The target is ribonuclease P/MRP protein subunit POP5 from Trichuris.

Target sequence: MVKVKFRYMLYQLLADPVDAKLDCNSIDIFRAISAAIRANFGEYGLGRCRHSLSVKVHDASTKVVVVRVEHKCARFLSVSIPFVNQIGRCAVTMKCIYVGGSMRSCAKAAIRYHREELTIRLPRSTPSDGKRLLQVLHNCSVK

Starting nanobody, numbered sequentially along the chain: EVQLVESGGGVVQPGGSLRLSCVASRILADWHTMAWYRQTPGNQRDWLATIGQFGITDYADSVKGRFTVSRDNAKNTVYLQMNSLRPEDTALYYCRDEDDDYWGQGTLVTVSS

All the structures and binding outcomes described here come from computation, and none has been measured.

The first trial makes the mutation Ile56Val in the nanobody's CDR2, and predicted affinity falls sharply. In the starting design, Ile56 lies against Arg50 and His51, two helical residues of the target. Valine keeps the branched, nonpolar shape but is one carbon smaller, and with it the nanobody has no reliably modelled position on the target. That is a big response to a small change, which suggests that the starting interface has little margin for lost packing.

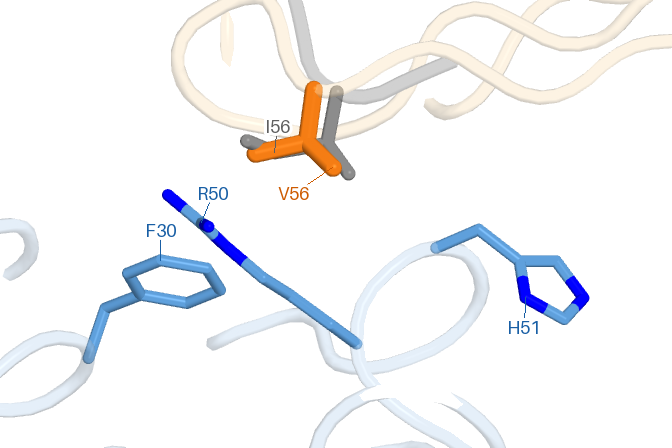
Ile56Val, with the old side chain in gray, the new one in orange and the target's Phe30, Arg50 and His51 in blue. These views use one predicted model apiece and draw its polar contacts as dashes; the discussion ignores those that don't recur across predictions.

Trial 2 returns to the starting design with Ile56Met, and the modelled interaction gets much weaker. Methionine is about as large as isoleucine, but it is unbranched and more flexible. It may make a poorer surface for the target's Arg50 and His51 to rest on, though the prediction is too uncertain to show where it goes.

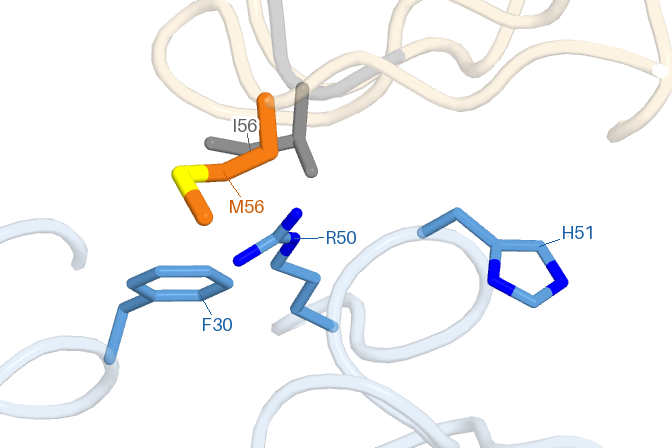
Ile56Met beside the target's Phe30, Arg50 and His51.

In trial 3, the CDR1 mutation Trp31Phe is predicted to destabilize the complex severely. The nanobody's Trp31 reaches widely across the target, touching the strand residues Tyr8, Ser54, Lys56 and Arg68 and the helical Met103, and it makes a backbone hydrogen bond with Ser54. Phenylalanine is still aromatic, but its single ring probably cannot cover the same area. No dependable binding arrangement emerges.

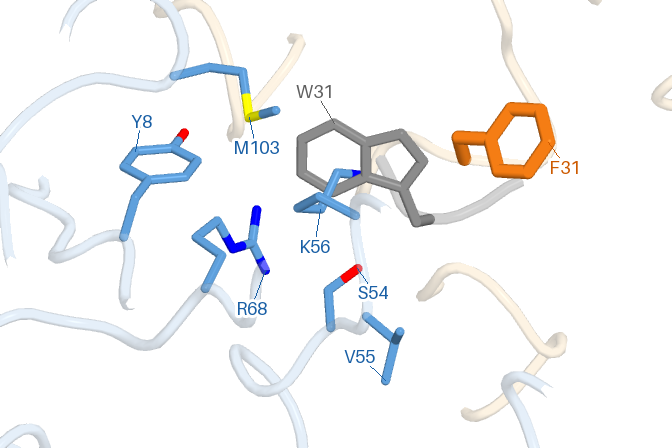
Trp31Phe among the target's Tyr8, Ser54, Val55, Lys56, Arg68 and Met103.

Trial 4 moves to CDR3 with Asp99Leu, which brings a large decrease in predicted affinity. The nanobody's Asp99 rests against the target's Arg68 and forms a salt bridge with it. Leucine has a similar shape but no charge, so it cannot keep that pairing. Leaving the arginine without its partner is a plausible reason why the modelled complex loses its definition.

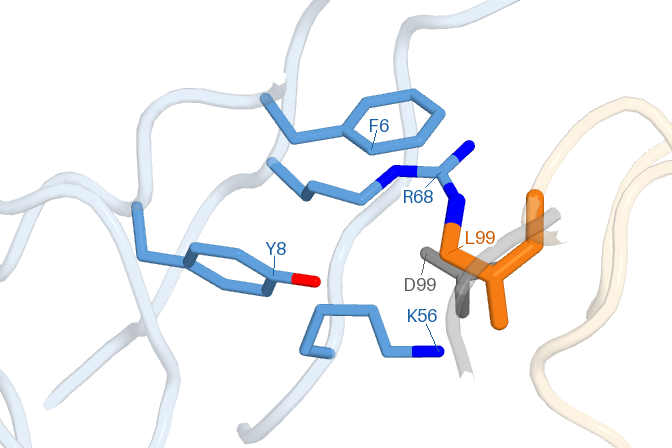
Asp99Leu near the target's Phe6, Tyr8, Lys56 and Arg68.

With Ile56Val/Thr57Gln in trial 5, the modelled interaction is far weaker than that of the starting design. The nanobody's Thr57 has no consistent contact with the target, and the longer, polar glutamine evidently does not make up for trimming its neighbor at Arg50 and His51. The placement is uncertain, as with Ile56Val alone, so little can be learned about the glutamine itself.

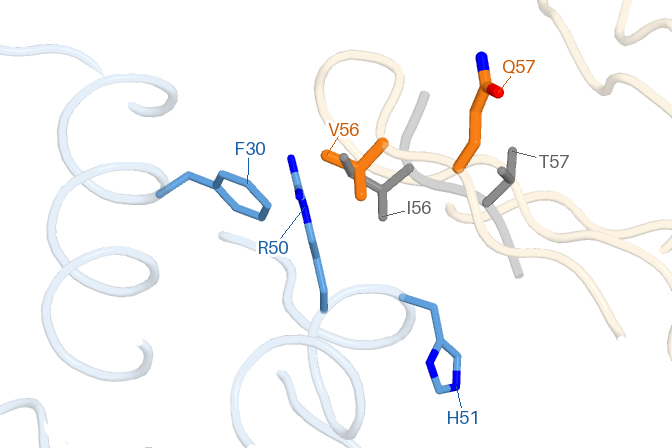
Ile56Val/Thr57Gln, shown with the target's Phe30, Arg50 and His51.

Trial 6 combines Ile56Glu/Asp99Leu, and predicted affinity drops steeply. In principle a glutamate could pair with the target's Arg50, but it replaces a nonpolar contact, and the nanobody also gives up its salt bridge to Arg68. No convincing complex results. Since Asp99Leu is damaging by itself, the glutamate's share of the loss is unknown.

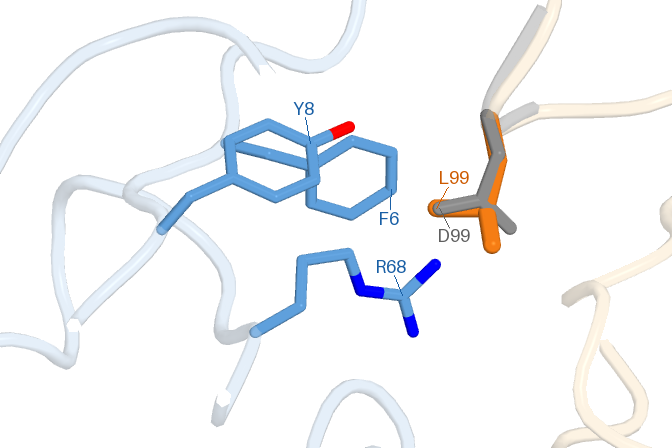
Asp99Leu near the target's Phe6, Tyr8 and Arg68, with the variant laid onto the earlier design's pose.

Ile56Thr, in trial 7, is predicted to destabilize the complex greatly. Threonine is branched like isoleucine, but smaller and tipped with a hydroxyl. It offers less nonpolar surface to the target's Arg50 and His51, which may be why the nanobody finds no clear position.

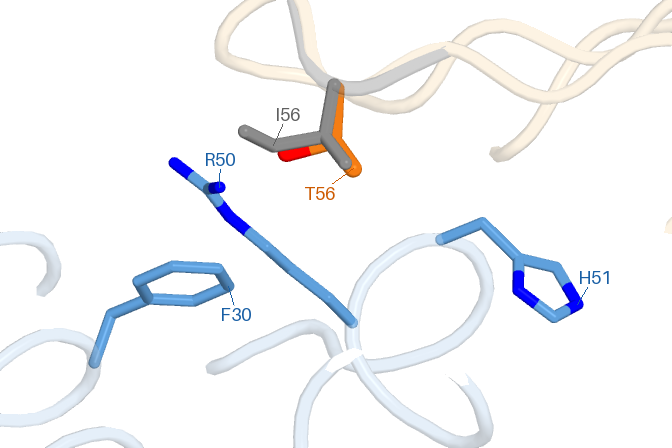
Ile56Thr beside the target's Phe30, Arg50 and His51, overlaid on the earlier design's pose.

Trial 8 makes two CDR2 mutations, Phe54Tyr/Thr57Val, and the modelled interaction weakens a great deal. The nanobody's Phe54 nestles against Ser26, Ile27 and Phe30, a largely nonpolar helical patch of the target, while Thr57 has no lasting contact. Tyrosine's hydroxyl could crowd that patch or be buried without a partner. The variant has no trustworthy structure and neither mutation is tested alone, so this is only a guess. The starting design is still the best design so far.

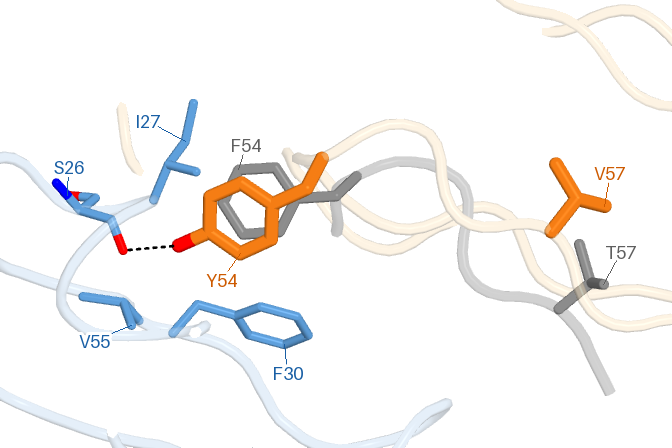
Phe54Tyr/Thr57Val with the target's Ser26, Ile27, Phe30 and Val55.

In trial 9, Thr33Leu/Ile56Val increases predicted affinity. In CDR1, Thr33 gives up a hydrogen bond to the target's Arg68, and the leucine that replaces it packs against Phe6 and Ser52. Val56 keeps the contacts with Arg50 and His51. Elsewhere, the nanobody's Trp31 gains a backbone hydrogen bond with Arg68, and Asp99 loses its packing against that arginine.

Because Ile56Val alone is so unfavorable, the gain most likely comes from Leu33, whose nonpolar side chain suits the ring of Phe6. The extra anchoring may be what lets the interface accept valine. Both mutations are carried forward in the new best design so far.

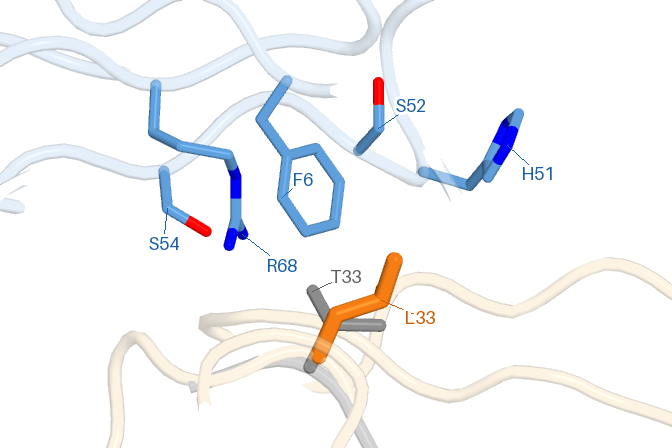
Thr33Leu among the target's Phe6, His51, Ser52, Ser54 and Arg68.

Trial 10 adds Ala29Ser in CDR1, and the modelled interaction gets stronger. Neither alanine nor serine has a steady contact with the target here, so the effect appears to be indirect. The nanobody's nearby Trp31 now also touches the target's Val55 and Val66, while Asp99 loses a hydrogen bond to Tyr8. Serine may adjust the loop so that the tryptophan sits more snugly against the strands. The mutation joins the best design so far.

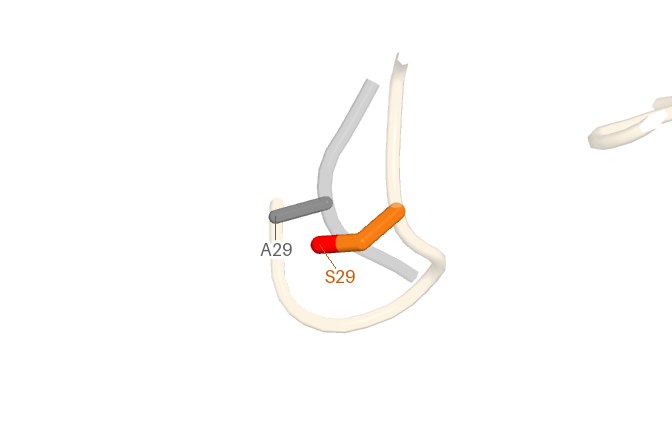
Ala29Ser, with no target residue close enough to be drawn.

Thr57Gln is tested alone on that design in trial 11, and predicted affinity stays about the same. Threonine and glutamine both only graze the target's His51, so the longer side chain seems to find nothing useful to do. Thr57 is kept.

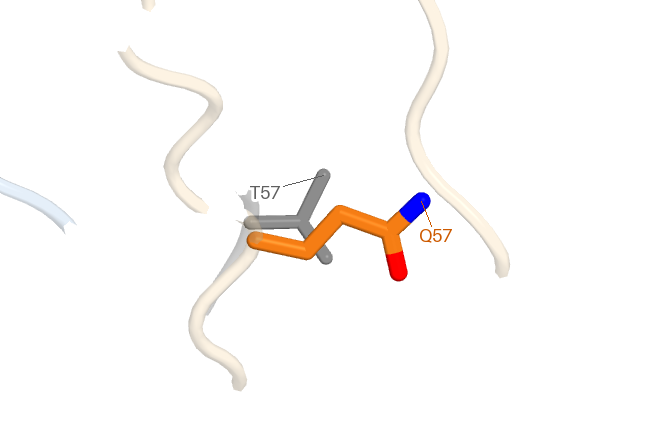
Thr57Gln, which has no target residue near enough to show.

Trial 12 restores the original residue with Val56Ile, leaving the modelled interaction essentially unchanged. Isoleucine reaches the target's Phe30 as well as Arg50 and His51, but the added contact brings no clear benefit. The carbon that matters so much in the starting design is dispensable once Leu33 and Ser29 are present, which shows how a mutation's effect can depend on the rest of the interface. The best design so far keeps Val56.

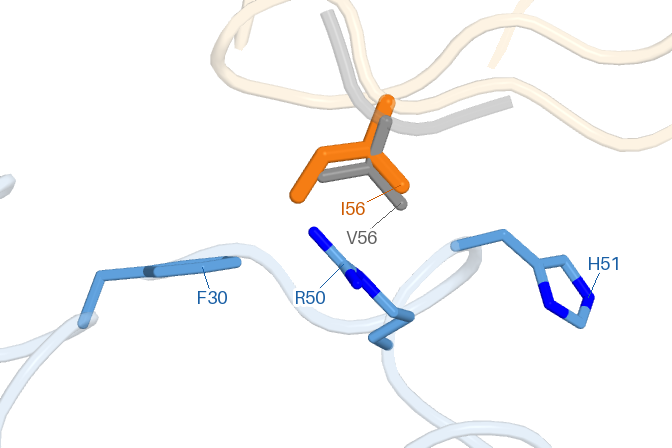
Val56Ile beside the target's Phe30, Arg50 and His51.

In trial 13, the CDR2 mutation Gly52Leu is predicted to destabilize the complex heavily. The nanobody's Gly52 only brushes the target's His51, and with leucine there is no well-defined bound structure. Glycine has no side chain and allows backbone shapes that other residues resist, so leucine may either crowd the target's helix or distort the loop.

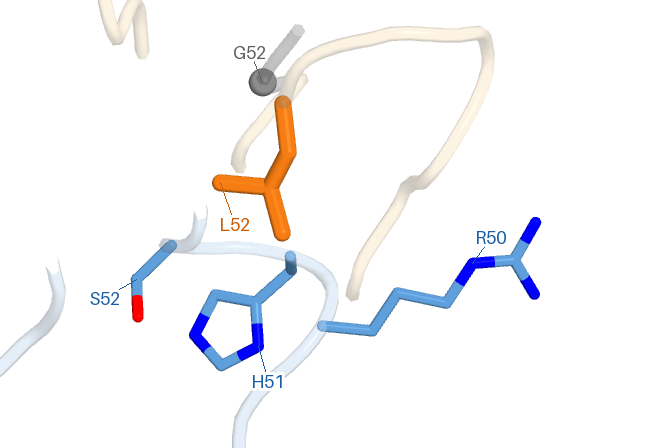
Gly52Leu near the target's Arg50, His51 and Ser52, laid onto the earlier design's pose.

Predicted affinity decreases sharply with Leu33Phe in trial 14. The nanobody's Leu33 fits against the target's Phe6 and Ser52, and although another aromatic ring might seem a natural partner for Phe6, the variant cannot be placed with confidence. The space probably accommodates leucine but not a larger, rigid ring.

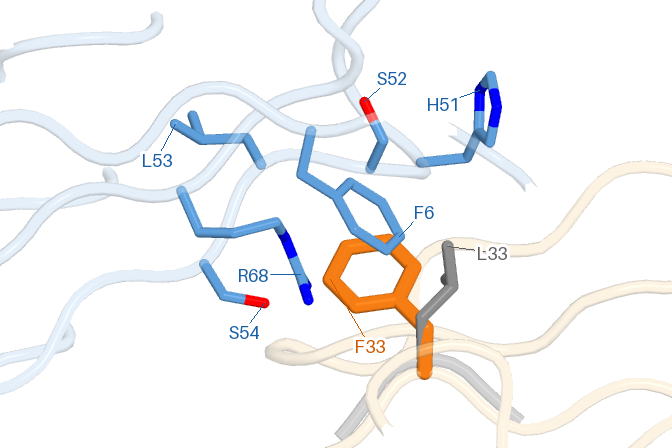
Leu33Phe among the target's Phe6, His51, Ser52, Leu53, Ser54 and Arg68, overlaid on the earlier design's pose.

Trial 15 introduces Gly52Asp, and the modelled interaction becomes much weaker. A negative charge might look attractive near the target's Arg50 and His51, yet glycine's light contact with His51 gives way to an unresolved complex. With both a nonpolar and a charged replacement faring badly, lack of room or a need for glycine's backbone freedom is the likelier explanation.

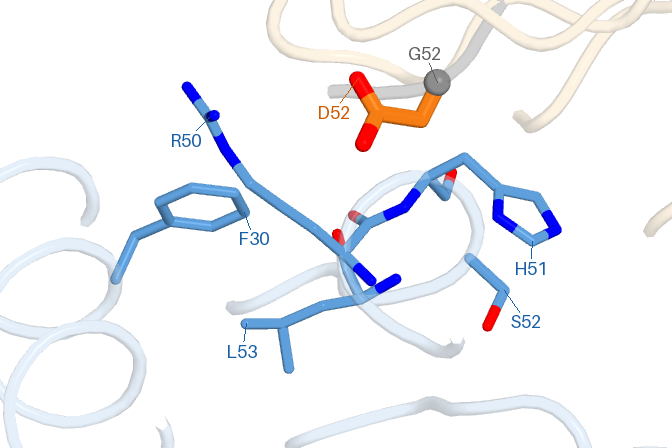
Gly52Asp near the target's Phe30, Arg50, His51, Ser52 and Leu53, laid onto the earlier design's pose.

Trial 16 makes Thr50Tyr in CDR2, which is predicted to stabilize the complex. The nanobody's Thr50 scarcely reaches the target's His51, whereas tyrosine packs against it, and Leu33 now contacts the same histidine. A broad aromatic side chain suits a histidine ring, and it appears to close up the packing around this residue. Tyr50 is kept.

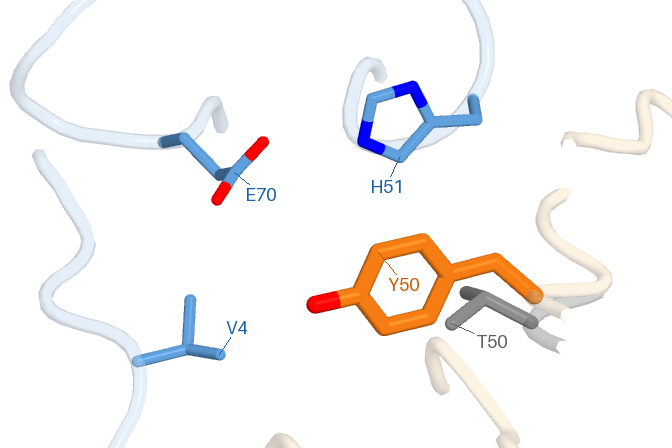
Thr50Tyr with the target's Val4, His51 and Glu70.

The best design overall carries Ala29Ser/Thr33Leu/Thr50Tyr/Ile56Val. Its predicted affinity is far higher than that of the starting design, and its interface is modelled with confidence.

Final nanobody: EVQLVESGGGVVQPGGSLRLSCVASRILSDWHLMAWYRQTPGNQRDWLAYIGQFGVTDYADSVKGRFTVSRDNAKNTVYLQMNSLRPEDTALYYCRDEDDDYWGQGTLVTVSS

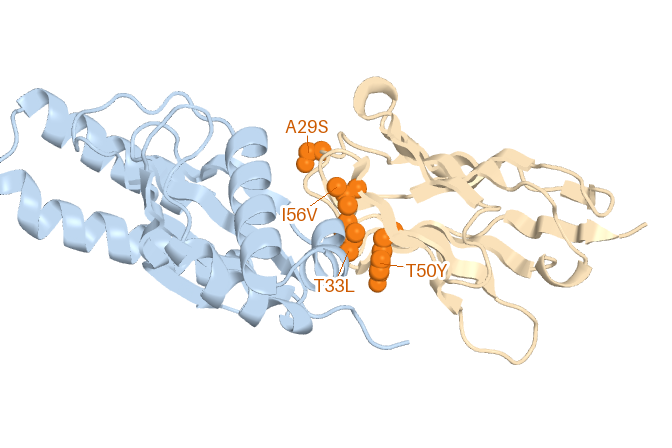
The whole final complex, with the target in pale blue, the nanobody in pale orange and the side chains that differ from the start as orange spheres.

On the target's strands, the predictions favor a large aromatic residue at nanobody position 31, where tryptophan spans the surface around Tyr8, Ser54 and Val66, apparently helped by serine at position 29. They also favor a medium-sized aliphatic side chain at position 33, against the target's Phe6, and an acidic one at position 99 to pair with its Arg68.

On the helices, they favor surrounding the target's His51 with the nanobody's Leu33, Tyr50 and a branched nonpolar residue at position 56, where valine and isoleucine do equally well in the improved interface. Phe54 covers the target's Ser26, Ile27 and Phe30 and is safest left alone. Further contacts in the final model, from the nanobody's Gln53, Asp58, Glu98, Asp101, Arg45 and Trp103, remain untested.

The mutations to avoid, by these predictions, are those that shrink Trp31, remove the charge of Asp99, enlarge Leu33 to a ring or give Gly52 a side chain. Methionine and threonine at position 56 are also disfavored, at least in the starting design.